Scientist: The target is a YigZ family protein from Shewanella: MSQQYLILAEPVEVEEEFKGSKFITLLFSIDSPQAFREQLDRIKSQYPSANHYCQAFVASIPGDNAVVGFSDDGEPAGSAGRPMLNVLTGANVGFCGVVSVRYFGGTKLGVGGLVRAYGSGVKLALSEANLLTREPTESITLQCSYSELGSVEHFCQKQQLVIENKQFAEQVVLRIKLPLSCIKSLCEQLQAIHPMAVKITRDTENS

The starting nanobody, numbered sequentially along its chain, is: DVQLVESGGGLVQPGGSLRLSCAASESISSGYYSAWYRQGPGEQRELVAVIFSDGITYYADSVKGRFTISRDNAKNMVYLLMSNLRPEDTAVYYCNRGGILPWGQGTQVTVSS

Predicted starting complex, target first:
């Protein structure tokens, strides 16, 4: 079945020093590559004139089909972005971006030293993070008459389910987001509100 | 720079209700979440409630069943409806609208008999 994953509940900022260089690692939530770019622009304004703004993100549920990206931002190829991304993916975190802001100082670290420094920052930020566990969801379509609508809405509120939209026509059509781990049970409970009048269609059963 | 402005706090008796609001000085592209935090006297800031971009919510155990977080994207607003308030809910309440944004000044909620 679908795997649980972690998400950030709040942004994190940590700072480390390696051989005179300062590395500020900022961990934050995002839902798209565009959202990541907007946060990157804010970080560049907040921490101006840094030597490098190295980047990594998982802008989706983590896994084989995740929407990911990274950048070394002028560091040697493979020394920053990929190490940072590897830490994120190894932690099973989704919808998360990280920027490492480097102010150069002191002695050069070499490529191996950079890999360790950039990876260390992300590990430290994650160790301080408030992470929440989430499950994958599936949207279902529920059709009912207007007389059942109140009961359906009450059930969703009590079970903390998201109603994505409502369409009011001859019947009411609702899109409801259900956690995959208990989707069968929840569909049965929703159907039981009125076994004859409530109709539920799962997207996977209709495709 | 984007500033967050919390409002709606006040003095209320135990069992009362308040609705907090969070506005941003500029429109923000969504981060992954919008959230409310609180900080009591001499305490660290703690997470109270989160609403994610897909509408799924999270609540701290201490407020489950009493508080409701919601969002109005058209107005660029996030709300916290607090019901059945208790003295231990007394705190300064702060919002965060995703990403790296400065904290606002917060809004004081005081629950006193």
């Amino acid at each position: 079945m679908s795997q649980q994953y972690l998400i950030l509940a709040e942004p994190v900022e940590v700072e480390e020093e390696f051989k005179g260089s300062k590395f500020i690692t900022l961990l934050f939530s995002i839902d798209s590559p565009q959202a990541f770019r907007e946060q990157l622009d804010r970080i560049k304004s907040q921490y101006p004139s840094a030597n490098h703004y190295c980047q990594a993100f998982v802008a989706s549920i983590p896994g084989d089909n995740a929407v990911v990206g990274f950048s070394d931002d002028g560091e040697p190829a493979g020394s920053a972005g990929r190490p940072m991304l590897n830490v994120l993916t190894g932690a099973n975190v989704g919808f998360c971006g990280v920027v490492s802001v480097r102010y150069f100082g002191g002695t050069k670290l070499g490529v191996g030293g950079l890999v360790r420094a950039y990876g260390s920052g992300v590990k430290l930020a994650l160790s301080e993070a408030n992470l929440l566990t989430r499950e994958p969801t599936e949207s279902i379509t529920l059709q009912c008459s207007y007389s059942e609508l109140g009961s359906v809405e009450h059930f969703c509120q009590k079970q903390q389910l998201v109603i994505e939209n409502k369409q009011f026509a001859e019947q009411v059509v609702l899109r409801i987001k259900l956690p995959l781990s208990c989707i069968k049970s929840l569909c049965e409970q929703l159907q039981a509100i009125h076994p004859m009048a409530v109709k539920i269609t799962r997207d996977t059963e209709n495709s | 720079d984007v500033q967050l402005v919390e409002s709606g706090g006040g003095l209320v008796q135990p069992g009362g209700s308040l609705r907090l609001s969070c506005a941003a000085s500029e429109s923000i592209s969504s981060g992954y979440y919008s959230a409310w935090y609180r900080q009591g006297p001499g305490e660290q800031r703690e997470l109270v409630a989160v609403i994610f971009s897909d509408g799924i919510t999270y609540y701290a155990d201490s407020v489950k069943g009493r508080f409701t977080i919601s969002r109005d994207n058209a107005k660029n607003m996030v709300y916290l409806l607090m019901s059945n308030l208790r003295p231990e809910d007394t705190a300064v309440y702060y919002c965060n609208r995703g990403g790296i944004l400065p904290w606002g000044q917060g809004t004081q909620v005081t629950v006193s008999s």

Colleague: Every structure and binding effect here is a computed prediction, with no experiment behind it.

Scientist: Binder Tyr33 in CDR1 packs against target Ala9, Glu10 and Ser29. How does Y33M affect binding?

Colleague: Predicted binding improves, making this the baseline. Met33 touches only Ala9, and binder Phe52 loses target Leu132. Those losses don't explain the gain, but the ring may be too bulky here.

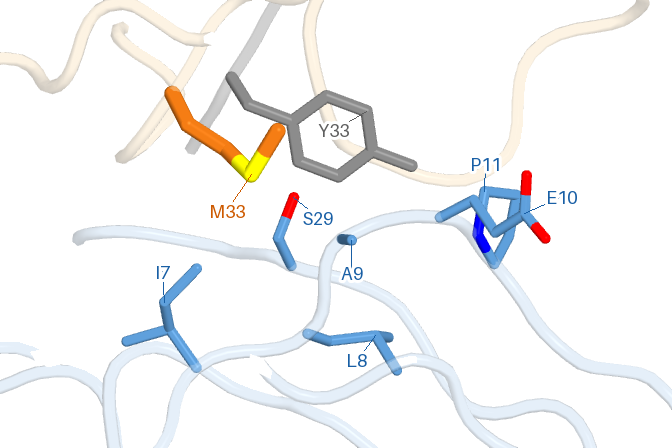
Y33M near target Ala9, Glu10 and Ser29, with the old side chain gray, the new one orange and target residues blue. In every panel, a dashed line is a polar contact in that particular model; the text goes by what most predictions agree on, which may be fewer bonds.

Scientist: Binder Ser29 hydrogen-bonds to target Glu38, Ser30 grazes target Asp31, and Ile56 in CDR2 rests on target Arg134, Thr137, Val162 and Lys177. Do S29H, S30N and I56W together sacrifice strength?

Colleague: No, predicted strength is about the same, and the baseline stays. His29 packs against Glu38, Asn30 still grazes Asp31, and Trp56 shifts to target Ile7, Leu132 and Arg134. Gains and losses may cancel.

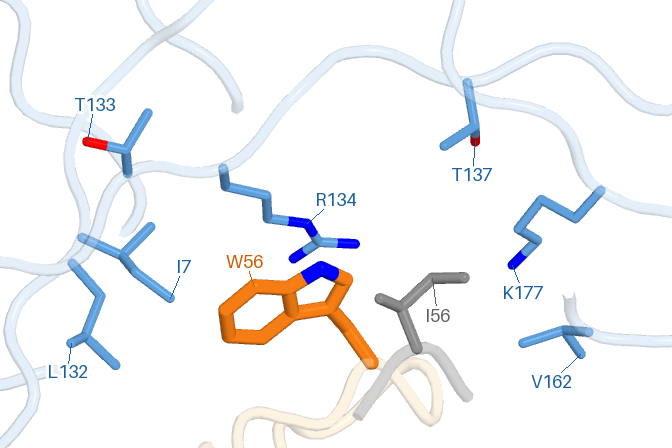
I56W among target Ile7, Leu132, Arg134, Val162 and Lys177.

Scientist: Binder Gly99 in CDR3 hydrogen-bonds through its backbone to target Ser29. Can G99M out-bind the baseline?

Colleague: It's predicted to, and it becomes the baseline. Met99 lies against Gln39 and Arg42 on a target helix, while binder Gly98 takes over the backbone bond. Methionine probably suits the hydrocarbon stems of those polar side chains.

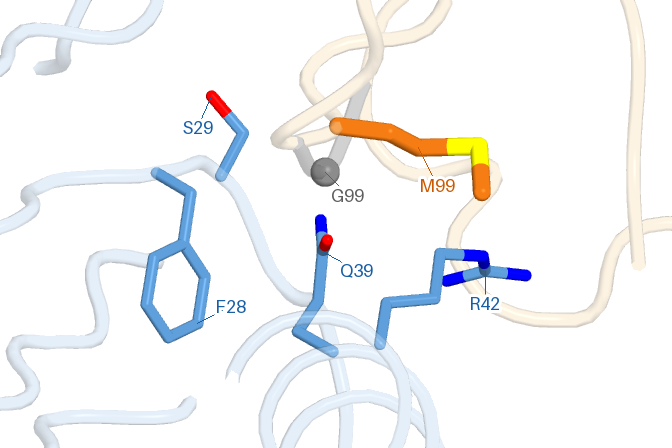
G99M near target Ser29, Gln39 and Arg42.

Scientist: Binder Ser29 bonds to target Glu38. In CDR2, Asp54 makes a salt bridge with target Arg134 and touches Lys177, while Tyr58 rests on target Leu132. What do S29Y, D54M and Y58M do together?

Colleague: Predicted binding suffers badly, with no reliable placement of the nanobody. Losing the salt bridge is a plausible cause, but this mutant can't separate the mutations.

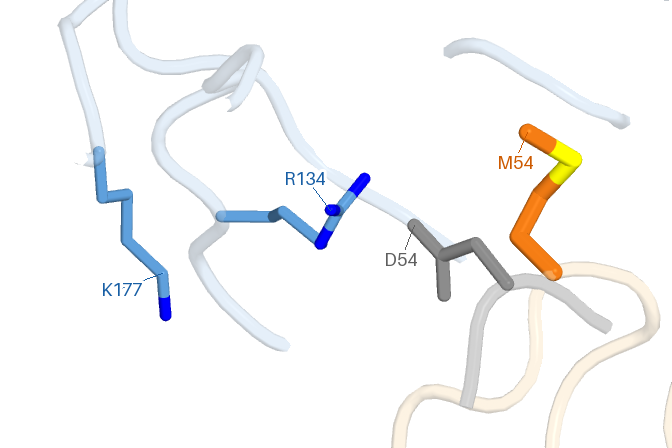
D54M beside target Arg134 and Lys177.

Scientist: In CDR1, Gly31 brushes target Asp31, Met33 packs against target Ala9 and Ser29, and Ala35 has no stable contact. Does combining G31S, M33N and A35G cost strength?

Colleague: No, computed strength improves, and all three enter the baseline. Ser31 hydrogen-bonds to target Asp31 both backbone to backbone and through a side chain. Asn33 bonds to the target's Leu8 backbone and, through its own backbone, to target Ser29. Gly35 makes no steady contact, and binder Tyr32 replaces binder Ser29 as Glu38's partner. Small polar residues seem to fit this surface, though no single mutation can take the credit.

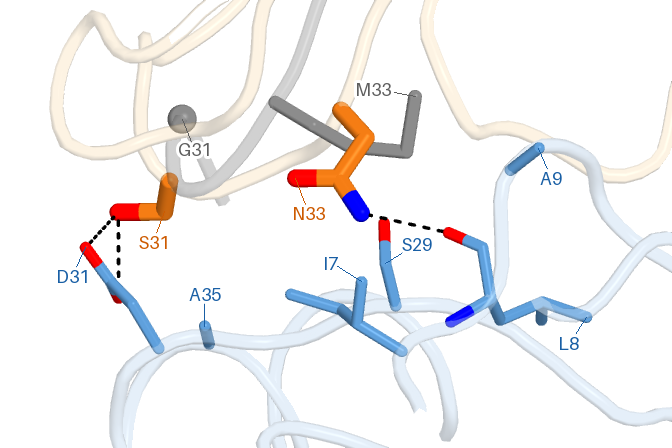
M33N and G31S near target Leu8, Ala9, Ser29 and Asp31.

Scientist: Binder Asp54 pairs with target Arg134 and touches Lys177. Can D54Y beat the baseline?

Colleague: No, it's predicted to fall far short. Tyr54 packs against target Phe95 and Arg134, and its backbone bonds to Lys177, but the salt bridge goes, as do backbone bonds from binder Ser31 and Asn33. Packing apparently can't replace negative charge beside these basic residues.

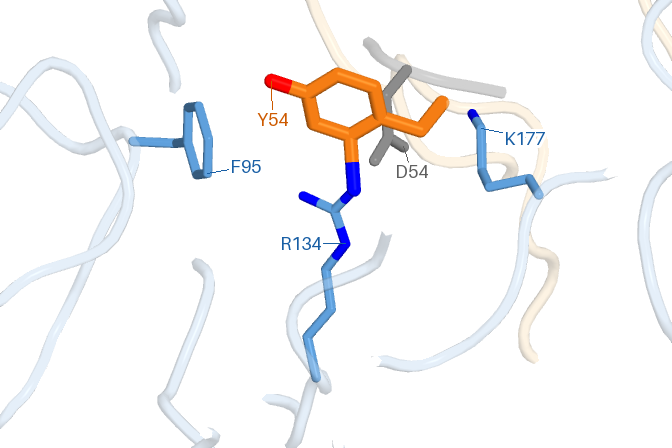
D54Y near target Phe95, Arg134 and Lys177.

Scientist: Binder Phe52 in CDR2 covers target Ile7, Leu132 and Arg134. What is the effect of F52D?

Colleague: Modelled binding is essentially unaltered, so Phe52 stays. Asp52 keeps Ile7 and forms a salt bridge with Arg134, while binder Asp54 gains one with Lys177. Charge pairing may offset the lost hydrophobic contact with Leu132.

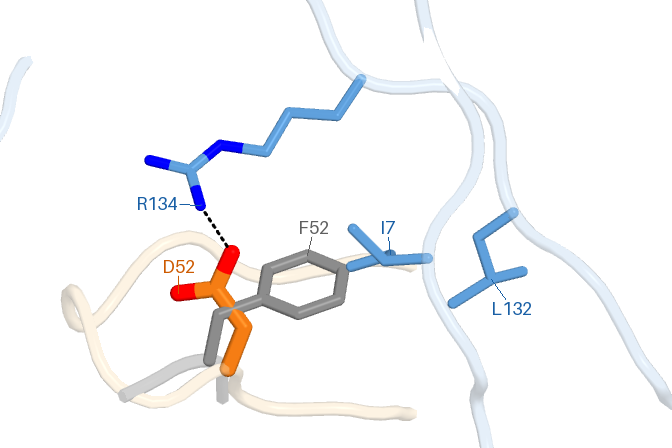
F52D beside target Ile7, Leu132 and Arg134.

Scientist: Binder Asn33 bonds to the target's Leu8 backbone and to its Ser29. Does N33F give up strength?

Colleague: Yes, predicted strength drops. Phe33 packs against target Ala9, Glu10, Pro11 and Ser29 but makes neither bond, and binder Ser31 loses its backbone pairing. The ring probably pushes CDR1 out of position.

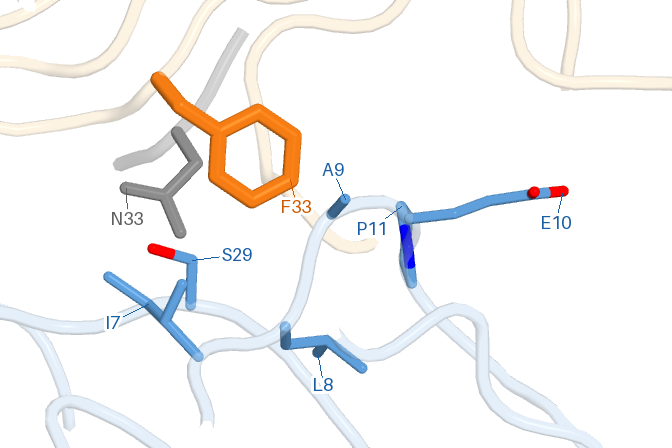
N33F near target Leu8, Ala9, Glu10, Pro11 and Ser29.

Scientist: Back to binder Asp54 and its salt bridge with target Arg134. Can D54R outdo the baseline?

Colleague: No, it falls far behind in the predictions, without a dependable bound arrangement. Arginine would face target Arg134 and Lys177, so repulsion is likely. Every replacement tried here removes the negative charge and comes with a large predicted loss.

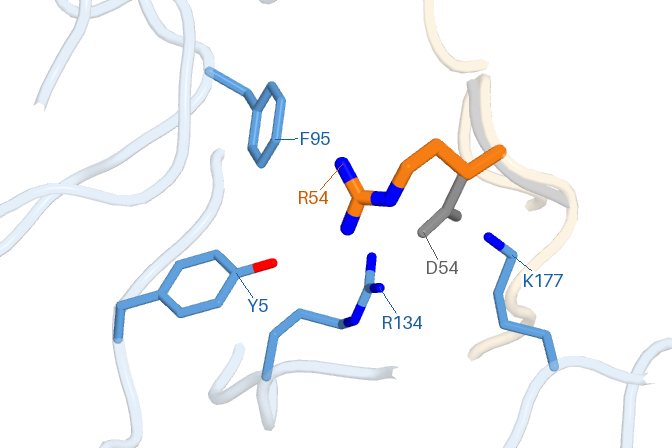
D54R laid onto the earlier design's pose, near target Phe95, Arg134 and Lys177.

Scientist: Binder Ser31 is hydrogen-bonded to target Asp31. How does binding respond to S31Y?

Colleague: It suffers greatly, by prediction. Tyr31 merely leans on Asp31, without either of serine's bonds, and the binder's framework Tyr37 loses its bond to target Glu10. A small residue probably lets the backbones approach closely.

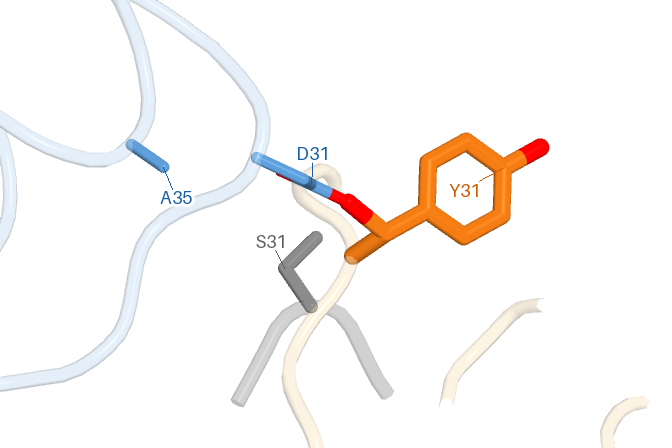
S31Y beside target Asp31 and Ala35.

Scientist: Consider binder Asn33 again, bonded to target Leu8 and Ser29. Does N33Y sacrifice strength?

Colleague: Yes, computed strength falls. Tyr33 packs more widely and bonds to the target's Glu10 backbone, but asparagine's bonds go, along with binder Ser31's bonds to Asp31 and Tyr32's to Glu38. Even with a hydroxyl, a ring here seems to disturb its neighbours.

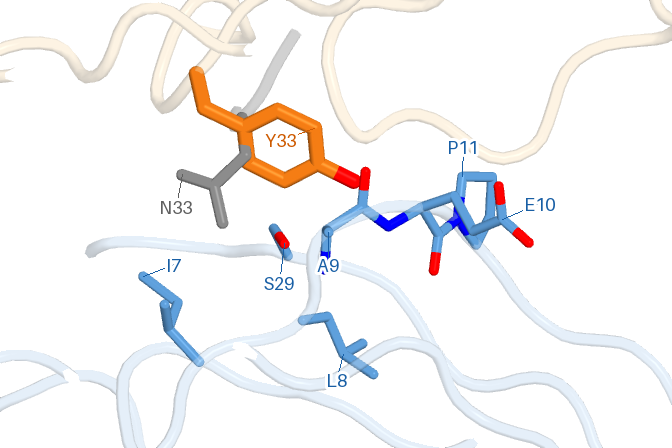
N33Y near target Leu8, Ala9, Glu10 and Ser29.

Scientist: Binder Ser53 in CDR2 only skims target Asp31. Can S53G bind better than the baseline?

Colleague: No, it's predicted to fall short. Gly53 has no lasting target contact, and binder Ser31 and Asn33 lose backbone bonds. Serine may help hold the neighbouring CDR1 in place, though its own faint contact explains little.

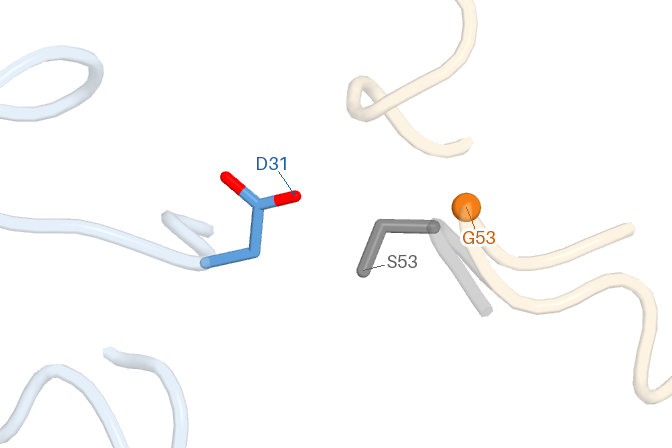
S53G near target Asp31.

Scientist: Binder Asn33 bonds to target Leu8 and Ser29, Ile56 packs against target Arg134, Val162 and Lys177, and Met99 lies on target Arg42. What comes of N33Y, I56S and M99G together?

Colleague: Predicted binding suffers severely. Tyr33 bonds to target Ala9, Glu10 and Ser29, and Ser56 to Arg134, but Gly99 hardly reaches the target and binder Ser31 loses its bonds. N33Y alone does less harm, so lost packing at 56, 99 or both probably adds to it.

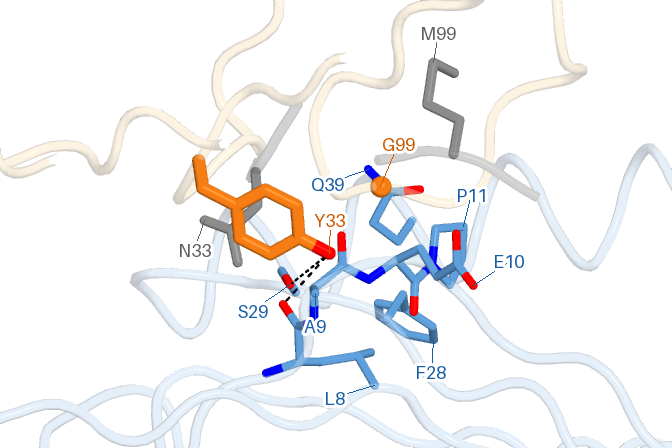
N33Y and M99G near target Ala9, Glu10, Ser29 and Gln39.

Scientist: Binder Ser53, again, just grazes target Asp31. Does S53D cost strength?

Colleague: Yes, a great deal in the predictions. Asp53 finds no stable partner, and binder Ser31 loses its bonds to Asp31. The two aspartates may repel, but since glycine also fares worse, serine's shape or hydroxyl probably matters too.

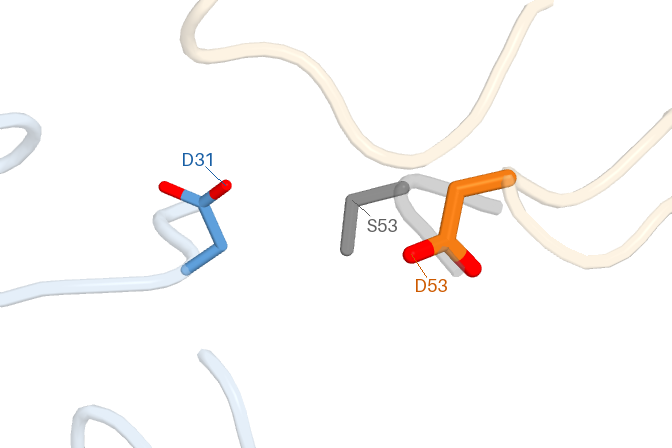
S53D near target Asp31.

Scientist: Binder Asn96, at the base of CDR3, touches target Pro11. Can N96L out-bind the baseline?

Colleague: No, it's predicted to fall far short, and no trustworthy complex emerges. That one contact doesn't explain so large a loss; asparagine may support the loop's shape.

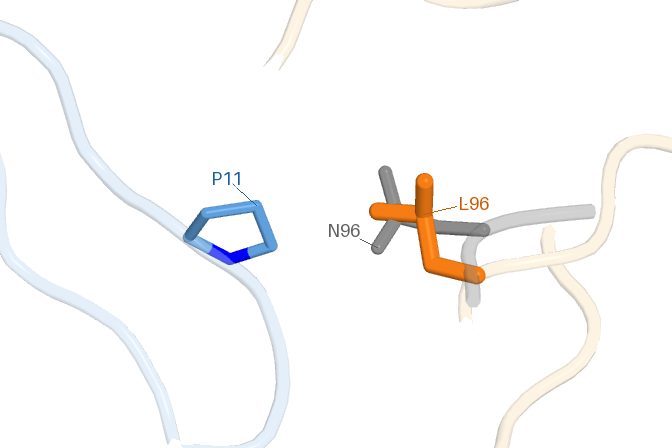
N96L beside target Pro11.

Scientist: Which design comes out best overall?

Colleague: The one carrying G31S, Y33N (by way of methionine), A35G and G99M. It's predicted to bind far better than the start, with a confidently modelled interface: DVQLVESGGGLVQPGGSLRLSCAASESISSSYNSGWYRQGPGEQRELVAVIFSDGITYYADSVKGRFTISRDNAKNMVYLLMSNLRPEDTAVYYCNRGMILPWGQGTQVTVSS

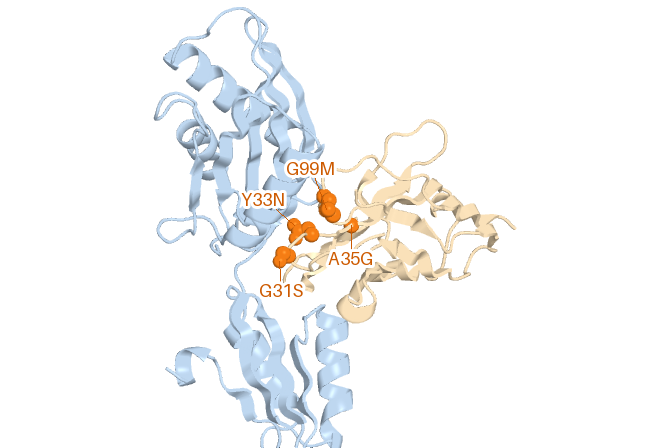
The whole final complex, with the target pale blue, the binder pale orange and side chains that differ from the start as orange spheres.

Scientist: So what does this target want from a binder?

Colleague: The predictions favor small polar side chains at binder positions 31 and 33: serine pairing with target Asp31, and asparagine bonding to target Leu8 and Ser29. Binder Tyr32 and Tyr37 add hydrogen bonds to target Glu38 and Glu10.

In CDR2, they favor aspartate at 54, facing target Arg134 and Lys177. Around it, binder Phe52, Ile56 and Tyr58, helped by Leu47 and Val50, cover a largely hydrophobic patch including target Ile7, Leu132 and Val162, although 52 also accepts aspartate. In CDR3, they favor methionine at 99 against target Arg42, beside binder Ile100 on target Pro11 and Leu26.

They argue against aromatic rings at binder 31 or 33, and against losing the negative charge at 54. Binder Ser53 and Asn96 look best kept, despite touching so little. Extra packing is a poor trade when it costs the hydrogen bonds between CDR1 and the target.